# Shaping a nanobody against a cupin domain protein

The target is an (S)-ureidoglycine aminohydrolase cupin domain-containing protein from Pseudomonadota, possibly just one domain of it.

Target sequence: MRRYRKDEPLDDLEHWPFDNKASDYVIVQGDPVASGRIDYVSPDGTARLGVWRCTEGVFDCNELGDELQTILQGRLILTLEGQAPIECIPGESIFTRKGQRVRWDIRETVVKLFHTSNLDVRA

The site centres on strands carrying I38, V41, R48, W52, E67 and F114, bordered by loops bearing W16, P43, L64, L119 and R122.

Starting nanobody: EVQVVESGGGLVQPGGSLRLSCAASGFKSGFGGIMMGWYRQAPGNQHERVAIINGYGGADYPDSVKGRFTISRDNAKNTGYLQMNSLKSEDTAVYYCATIRLLGSQGRYEYWGQGTQVTVSS

Computed backbone of the complex, before any changes:
Amino acid sequence: MRRYRKDEPLDDLEHWPFDNKASDYVIVQGDPVASGRIDYVSPDGTARLGVWRCTEGVFDCNELGDELQTILQGRLILTLEGQAPIECIPGESIFTRKGQRVRWDIRETVVKLFHTSNLDVRA
Amino acid sequence: EVQVVESGGGLVQPGGSLRLSCAASGFKSGFGGIMMGWYRQAPGNQHERVAIINGYGGADYPDSVKGRFTISRDNAKNTGYLQMNSLKSEDTAVYYCATIRLLGSQGRYEYWGQGTQVTVSS
């Protein structure tokens, strides 16, 4: 059993550059810096869980899996392509689906808990 | 920078055993963000995954090798192992180790060794 807290310890976060080709990151504004920690991976590699931190900025990316994410700290605006933006604050959870393209507008440094499933693995 | 090197292949009789090793170096991620997998390819065929293991020891196998092959890893040495028992002629292939660096909530980078030949023959 593992508990996640609003003030989750952020020791030993790894820098996560915006260079994954399949995610097709596009930096729209600012110089956001992401870091994180992976705490669980399913045996077949199709799911993972962990913590993500990202400083202020705006970027677009493709969703490569189905992701449930809970905002622990900060504030952001999420815009699914073709839809109205949604403001997200601590205590709220957002679910995005594989194949969607999402704009992330980080207004205050965000810390989120994430669980991503339905990820492709090499067959 | 990142290097993946397999060893332990060879010639073995049907029913025999082999243990393959996979040495990985040059990673800066913690072990929870690294998976290791074994793949094989016979001539004219596509790669087939035969085992994969996460940083916590959870493993997955296809039915073709389940019960005969066992993947393990030593995180302190960044080394993975594939124990292959009850080998059959159908297991003859080049075996490749893949080290998979998980990056972010969805990204991955794959690093492959050069392969080691396993031949099962009378």
């Amino acid at each position: 059993m593992r508990r996640y807290r609003k003030d989750e310890p952020l020791d030993d976060l790894e820098h996560w550059p915006f260079d994954n080709k399949a995610s097709d990151y596009v930096i729209v504004q600012g110089d956001p810096v992401a870091s994180g920690r992976i705490d669980y991976v399913s045996p077949d590699g199709t799911a993972r869980l962990g913590v993500w931190r990202c400083t202020e900025g705006v970027f677009d990316c493709n969703e490569l899996g189905d992701e449930l994410q809970t905002i622990l700290q900060g504030r952001l605006i999420l815009t699914l392509e073709g839809q109205a933006p949604i403001e997200c604050i601590p205590g709220e959870s957002i679910f995005t689906r594989k194949g969607q393209r999402v704009r992330w507008d980080i207004r205050e440094t965000v810390v989120k808990l994430f669980h991503t499933s339905n990820l492709d693995v090499r067959a | 920078e990142v290097q993946v090197v397999e060893s332990g292949g060879g010639l073995v009789q049907p029913g025999g055993s082999l243990r393959l090793s996979c040495a990985a170096s040059g990673f800066k991620s913690g072990f929870g963000g690294i998976m290791m997998g074994w793949y094989r390819q016979a001539p004219g065929n596509q790669h087939e995954r035969v085992a994969i293991i996460n940083g916590y020891g959870g493993a997955d196998y296809p039915d073709s090798v389940k019960g005969r092959f066992t993947i393990s890893r030593d995180n302190a040495k960044n080394t993975g192992y594939l124990q292959m028992n009850s080998l059959k002629s159908e297991d003859t292939a080049v075996y490749y180790c893949a080290t998979i660096r998980l990056l972010g909530s969805q990204g991955r980078y794959e690093y492959w060794g050069q392969g080691t030949q396993v031949t099962v023959s009378s």

Numbering is sequential along each chain, with no antibody scheme. All structures and binding effects here are computed, not measured. Each trial mutates the parent, the best design so far, and mutations carry forward only where stated.

## Trial 1

What does A59G+S105W do?

Result: The variant ranks far lower. In the parent, CDR2's A59 grazes target P43, while CDR3's S105 hydrogen-bonds to target E67 and T116 and rests against F114. No reliable pose emerges, so contacts cannot explain the drop.

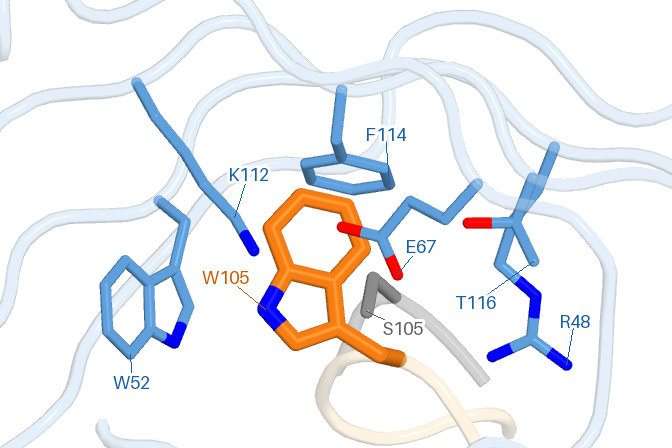
S105W overlaid on the parent's pose near target W52, E67 and F114, with the old side chain gray, the new orange and target residues blue. Only one of the repeated predictions is pictured each time, with dashes for its possible hydrogen bonds; only those that persist from model to model count as bonds in the text.

## Trial 2

How does L103N+S105I, in CDR3, fare?

Result: Predicted affinity is far lower. N103 keeps leucine's contact with target W16 and adds a hydrogen bond. I105, however, trades serine's partners, target E67, F114 and T116, for L64. Losing that foothold on the strands may outweigh the new bond.

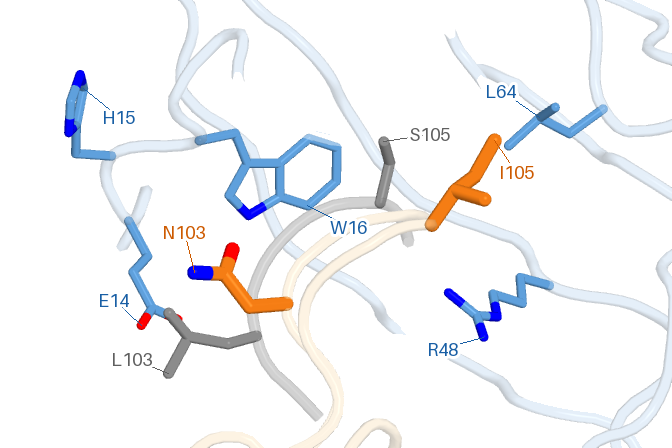
L103N+S105I, with the parent overlaid on the new pose, near target W16, R48 and L64.

## Trial 3

What follows from A59H+S105K?

Result: It ranks far lower. Lysine might seem a natural partner for target E67, which S105 bonds to, but the complex cannot be modelled with confidence, leaving the cause open.

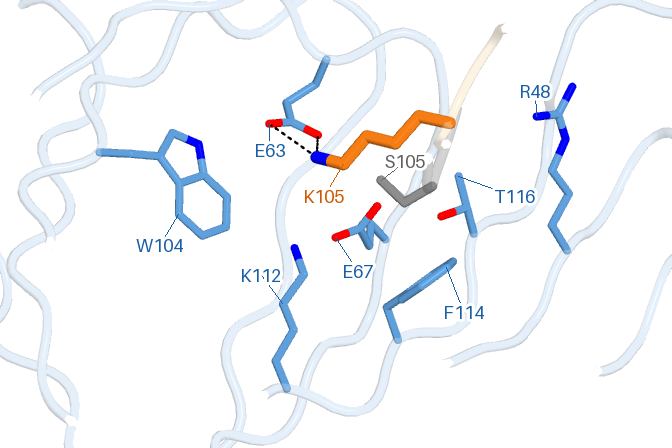
S105K near target R48, E67 and K112.

## Trial 4

Where does A59I+G107Q rank?

Result: It is about level with the parent. I59, like alanine, only brushes target P43. CDR3's Q107 retains glycine's backbone bond to target R48, touches N20 and hydrogen-bonds to S23 and Y25. Losses elsewhere, including binder S29's bond to target E14, may offset these gains.

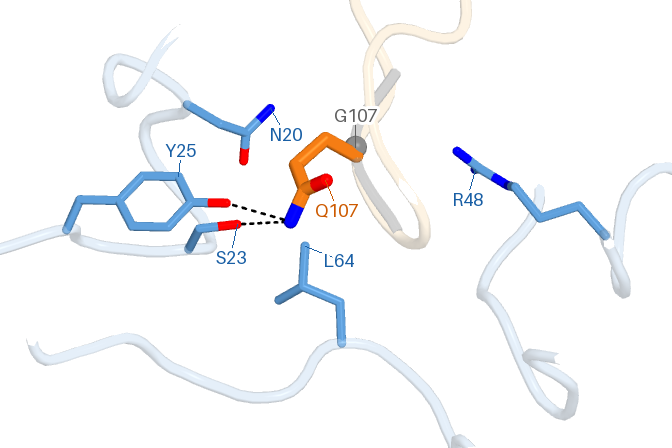
G107Q beside target N20, S23, Y25 and R48.

## Trial 5

What is the effect of R101E+Q106D in CDR3?

Result: Predicted affinity is essentially unchanged. E101 loses arginine's salt bridge to target E14. D106 keeps glutamine's contacts with target L64 but sits near the like charges of E63 and E67. New backbone-mediated bonds to target E14 and N20 may compensate.

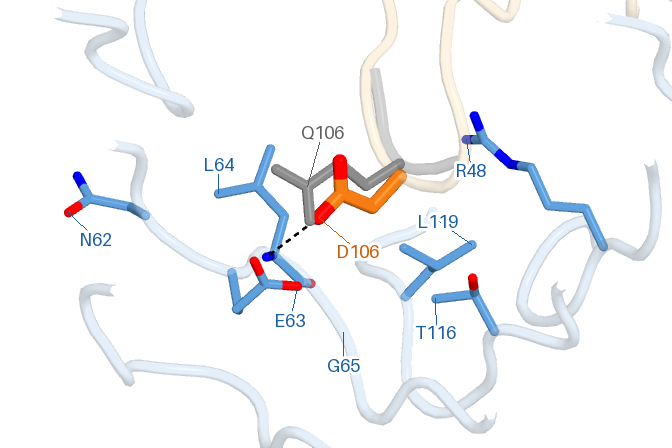
Q106D among target E63, L64 and L119.

## Trial 6

How does M35F+Q106I compare with the parent?

Result: The pair ranks far lower. CDR1's M35 originally lies against target V41 and G45, and Q106 hydrogen-bonds to target S23, N62 and L64. Phenylalanine is stiffer and isoleucine's side chain cannot hydrogen-bond, but without a dependable pose either explanation is conjecture.

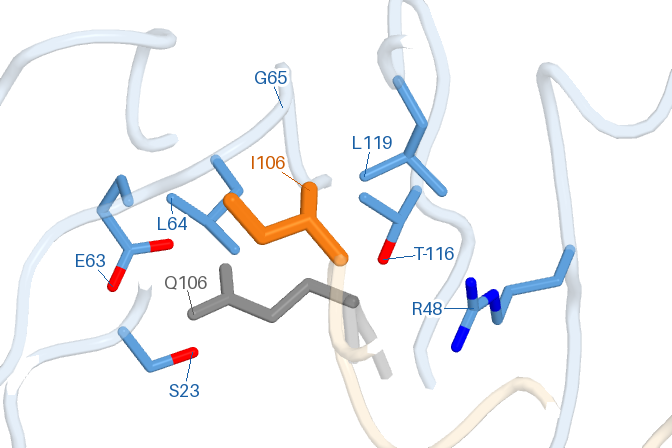
Q106I overlaid on the parent's pose near target S23, L64 and L119.

## Trial 7

What happens with G104L+G107A in CDR3?

Result: Predicted affinity is much lower. Both parent glycines bond to target R48 through their backbones; the variant's placement is uncertain. Since position 107 accepts glutamine in trial 4, suspicion falls more on 104, which may need glycine's smallness or flexibility.

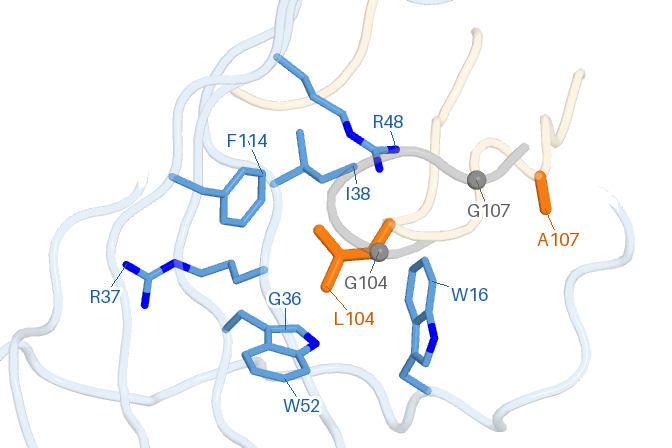
G104L+G107A near target W16, I38 and R48.

## Trial 8

How does S105W+E110N, in CDR3, perform?

Result: It ranks lower. W105 lies against target W16, W52, E67 and F114 and bonds to Y25 and R48, but gives up serine's bonds to E67 and T116. N110 loses glutamate's salt bridge to target R122. The added packing apparently falls short of these costs.

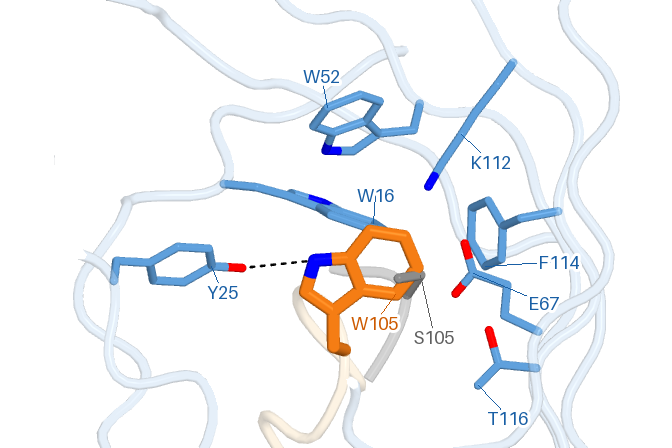
S105W among target W16, Y25, W52 and F114.

## Trial 9

What comes of M35W+D60Y, in CDR1 and CDR2?

Result: The design ranks far lower. W35 extends methionine's contacts to target P43 and D44, and Y60 adds backbone bonds to that pair, which aspartate simply touches. Binder N54 and Y56 lose their bonds to the backbone of target V41 and D39, suggesting that the bulky rings displace CDR2.

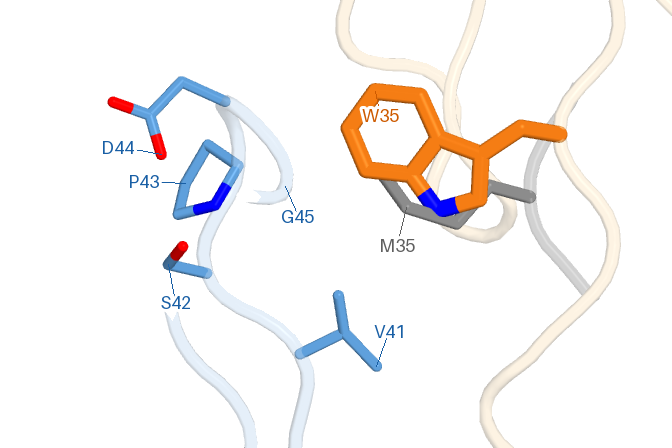
M35W beside target V41, P43, D44 and G45.

## Trial 10

Where does L103K+Q106T, in CDR3, rank?

Result: It ranks higher and becomes the parent. K103 rests on target W16 as leucine does, plausibly through its long hydrocarbon stem. T106 drops glutamine's hydrogen bonds but keeps target L64 and adds L119. A short, methyl-bearing side chain may suit these leucines, though neither mutation is tested alone.

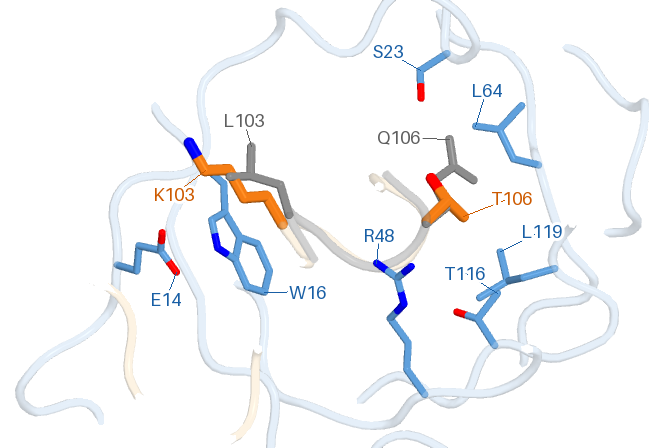
L103K+Q106T with target W16, L64 and L119.

## Trial 11

What does S105P+E110D do?

Result: Predicted affinity is lower. P105 loses serine's hydrogen bond to target E67, keeps the backbone bond to T116, and nestles against W16, W52, E67 and F114. E110 only skims target R122 in this parent, and the shorter D110 has no lasting contact. These changes do not clearly explain the decline.

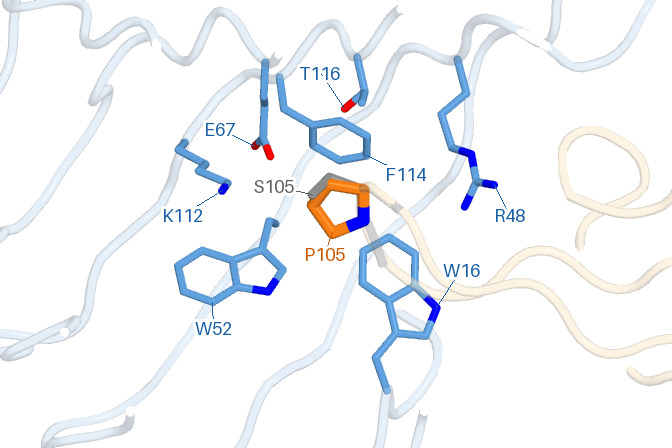
S105P among target W16, W52, E67 and F114.

## Trial 12

How does G32I+S105P fare?

Result: Predicted affinity is higher, and both mutations carry forward. In CDR1, G32 hardly reaches target I38 and V41, whereas I32 presses against I38 and D39. P105 again adds target W16 and W52 to serine's partners, and its compact ring plausibly suits these aromatics. The contrast with trial 11 suggests that G32I helps, E110D hurts, or both.

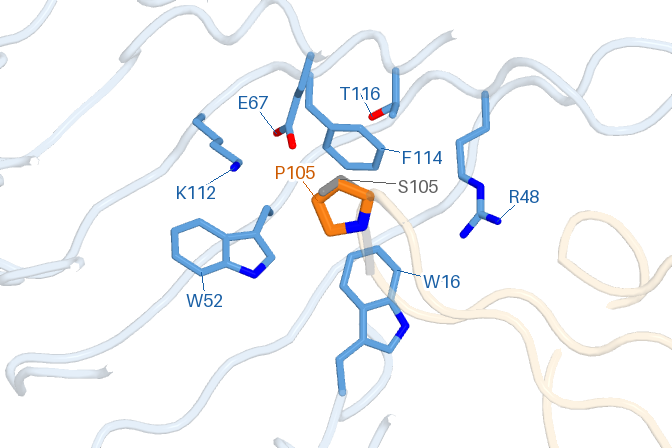
S105P beside target W16, W52, F114 and T116.

## Trial 13

What follows from N54D+G58R in CDR2?

Result: This variant ranks far lower. D54 loses asparagine's bond to the backbone of target V41, probably because aspartate lacks a side-chain donor. R58 bonds there instead and leans on target P43, which glycine merely grazes. Binder framework residues Y39 and R49 also lose contacts with target R122 and A123, which may contribute.

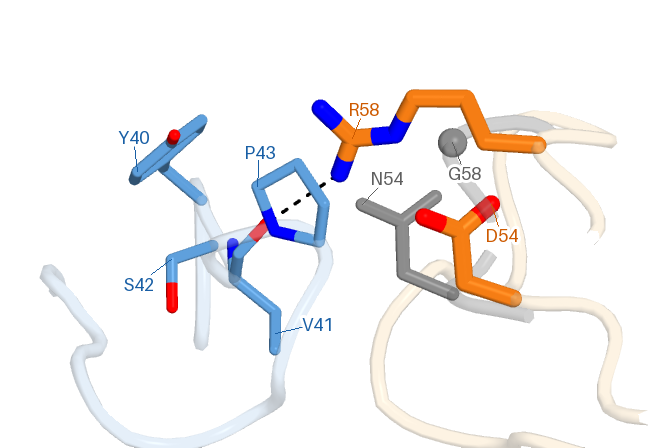
N54D+G58R near target V41, S42 and P43.

## Trial 14

What is the effect of R108K+E110D in CDR3?

Result: Predicted affinity is far lower. K108 exchanges arginine's contact with target V121 for hydrogen bonds to N20, D120 and R122. D110 touches target A123 but lacks the R122 salt bridge that E110 makes in this parent. With both charges conserved, reach and shape probably matter.

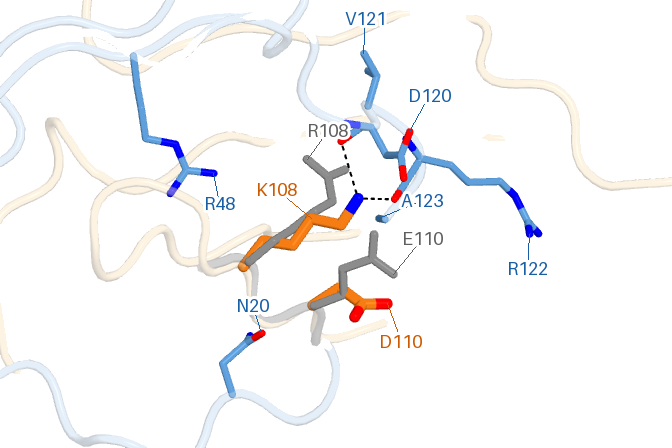
R108K+E110D beside target V121, R122 and A123.

## Trial 15

How does G104Y+P105W compare with the parent?

Result: It ranks much lower. Y104 keeps the backbone bond to target R48 and adds W16 and N20, but W105 loses proline's contacts with target W16, W52 and E67. The nanobody shifts, and its I32 leaves target I38 and D39. Two large rings may overfill this space.

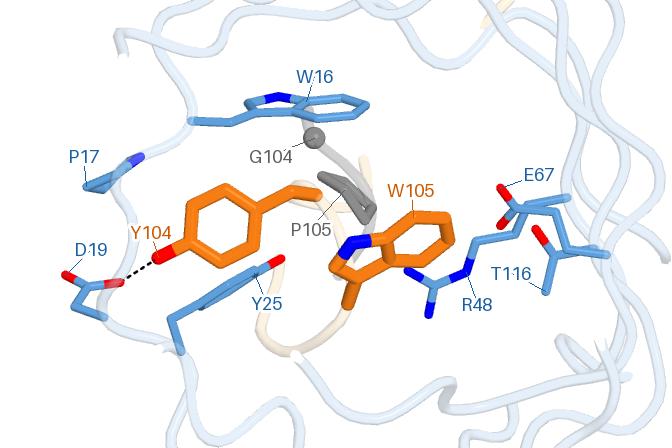
G104Y+P105W, with the parent overlaid on the new pose, near target W16, R48 and T116.

## Trial 16

What happens with G58D+P105S?

Result: Predicted affinity is far lower. D58 contacts target P43 more fully than glycine does. S105 leaves proline's aromatic partners for target N20 and R48, without recovering its original E67 bond. The pose moves and binder I32 loses its packing. This fits an anchoring role for proline, although G58D could also be responsible.

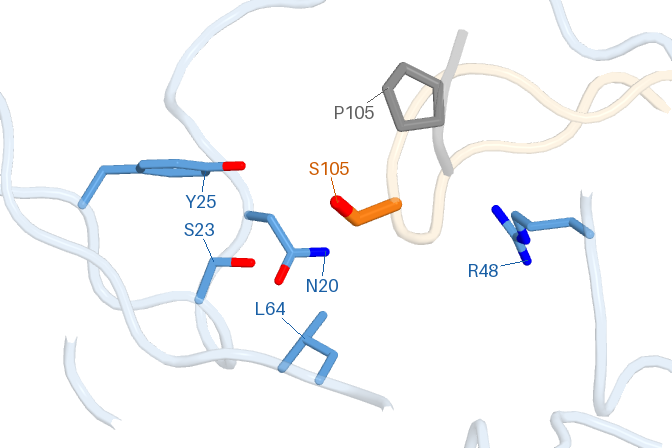
P105S, with the parent overlaid on the new pose, near target N20, Y25 and R48.

## Trial 17

How does K103S+G107L perform?

Result: The pair ranks far lower. Serine may be too short to replace lysine against target W16, and leucine may disturb G107's backbone bond to target R48. No trustworthy pose is available to check either idea.

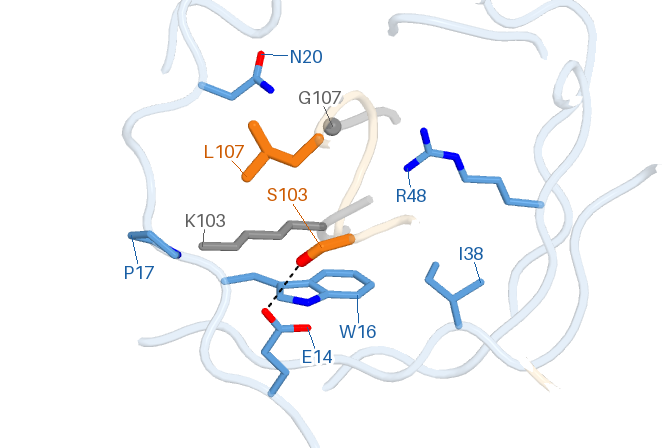
K103S+G107L near target W16, N20 and R48.

## What this target wants

The best design carries G32I+L103K+S105P+Q106T. It has a confidently modelled interface and ranks far higher than the starting nanobody.

Final sequence: EVQVVESGGGLVQPGGSLRLSCAASGFKSGFIGIMMGWYRQAPGNQHERVAIINGYGGADYPDSVKGRFTISRDNAKNTGYLQMNSLKSEDTAVYYCATIRLKGPTGRYEYWGQGTQVTVSS

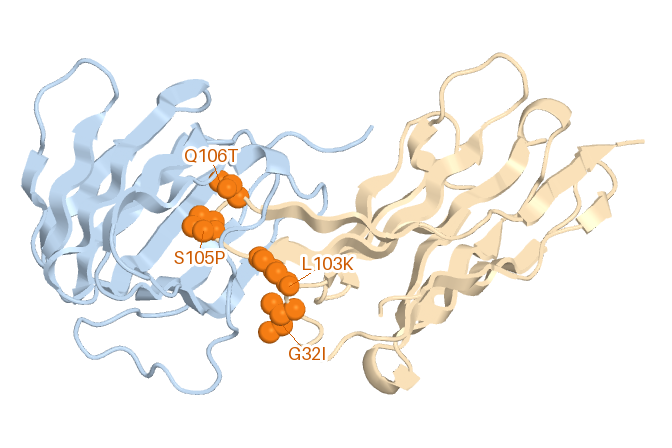
The final complex, with the target pale blue, the binder pale orange and side chains that differ from the start as orange spheres.

The predictions favor a compact CDR3 tip: proline at 105 against target W16, W52 and F114, threonine at 106 against L64 and L119, and a long side chain at 103 on W16. Binder glycines 104 and 107 offer their backbones to target R48, though 107 also tolerates glutamine. Because mutations come in pairs, individual preferences remain inferences.

Around this core, the models favor hydrophobic I32 on target I38, flexible M35 on target V41, hydrogen bonds from N54 and Y56 to the target backbone, and R108 and E110 reaching target V121 and R122. They disfavor designs with bulky residues at binder position 104, tryptophan, lysine or isoleucine at 105, aromatics at 35, aspartate at 54, or a shortened side chain at 110. Extra contacts seem to help little when they displace existing ones.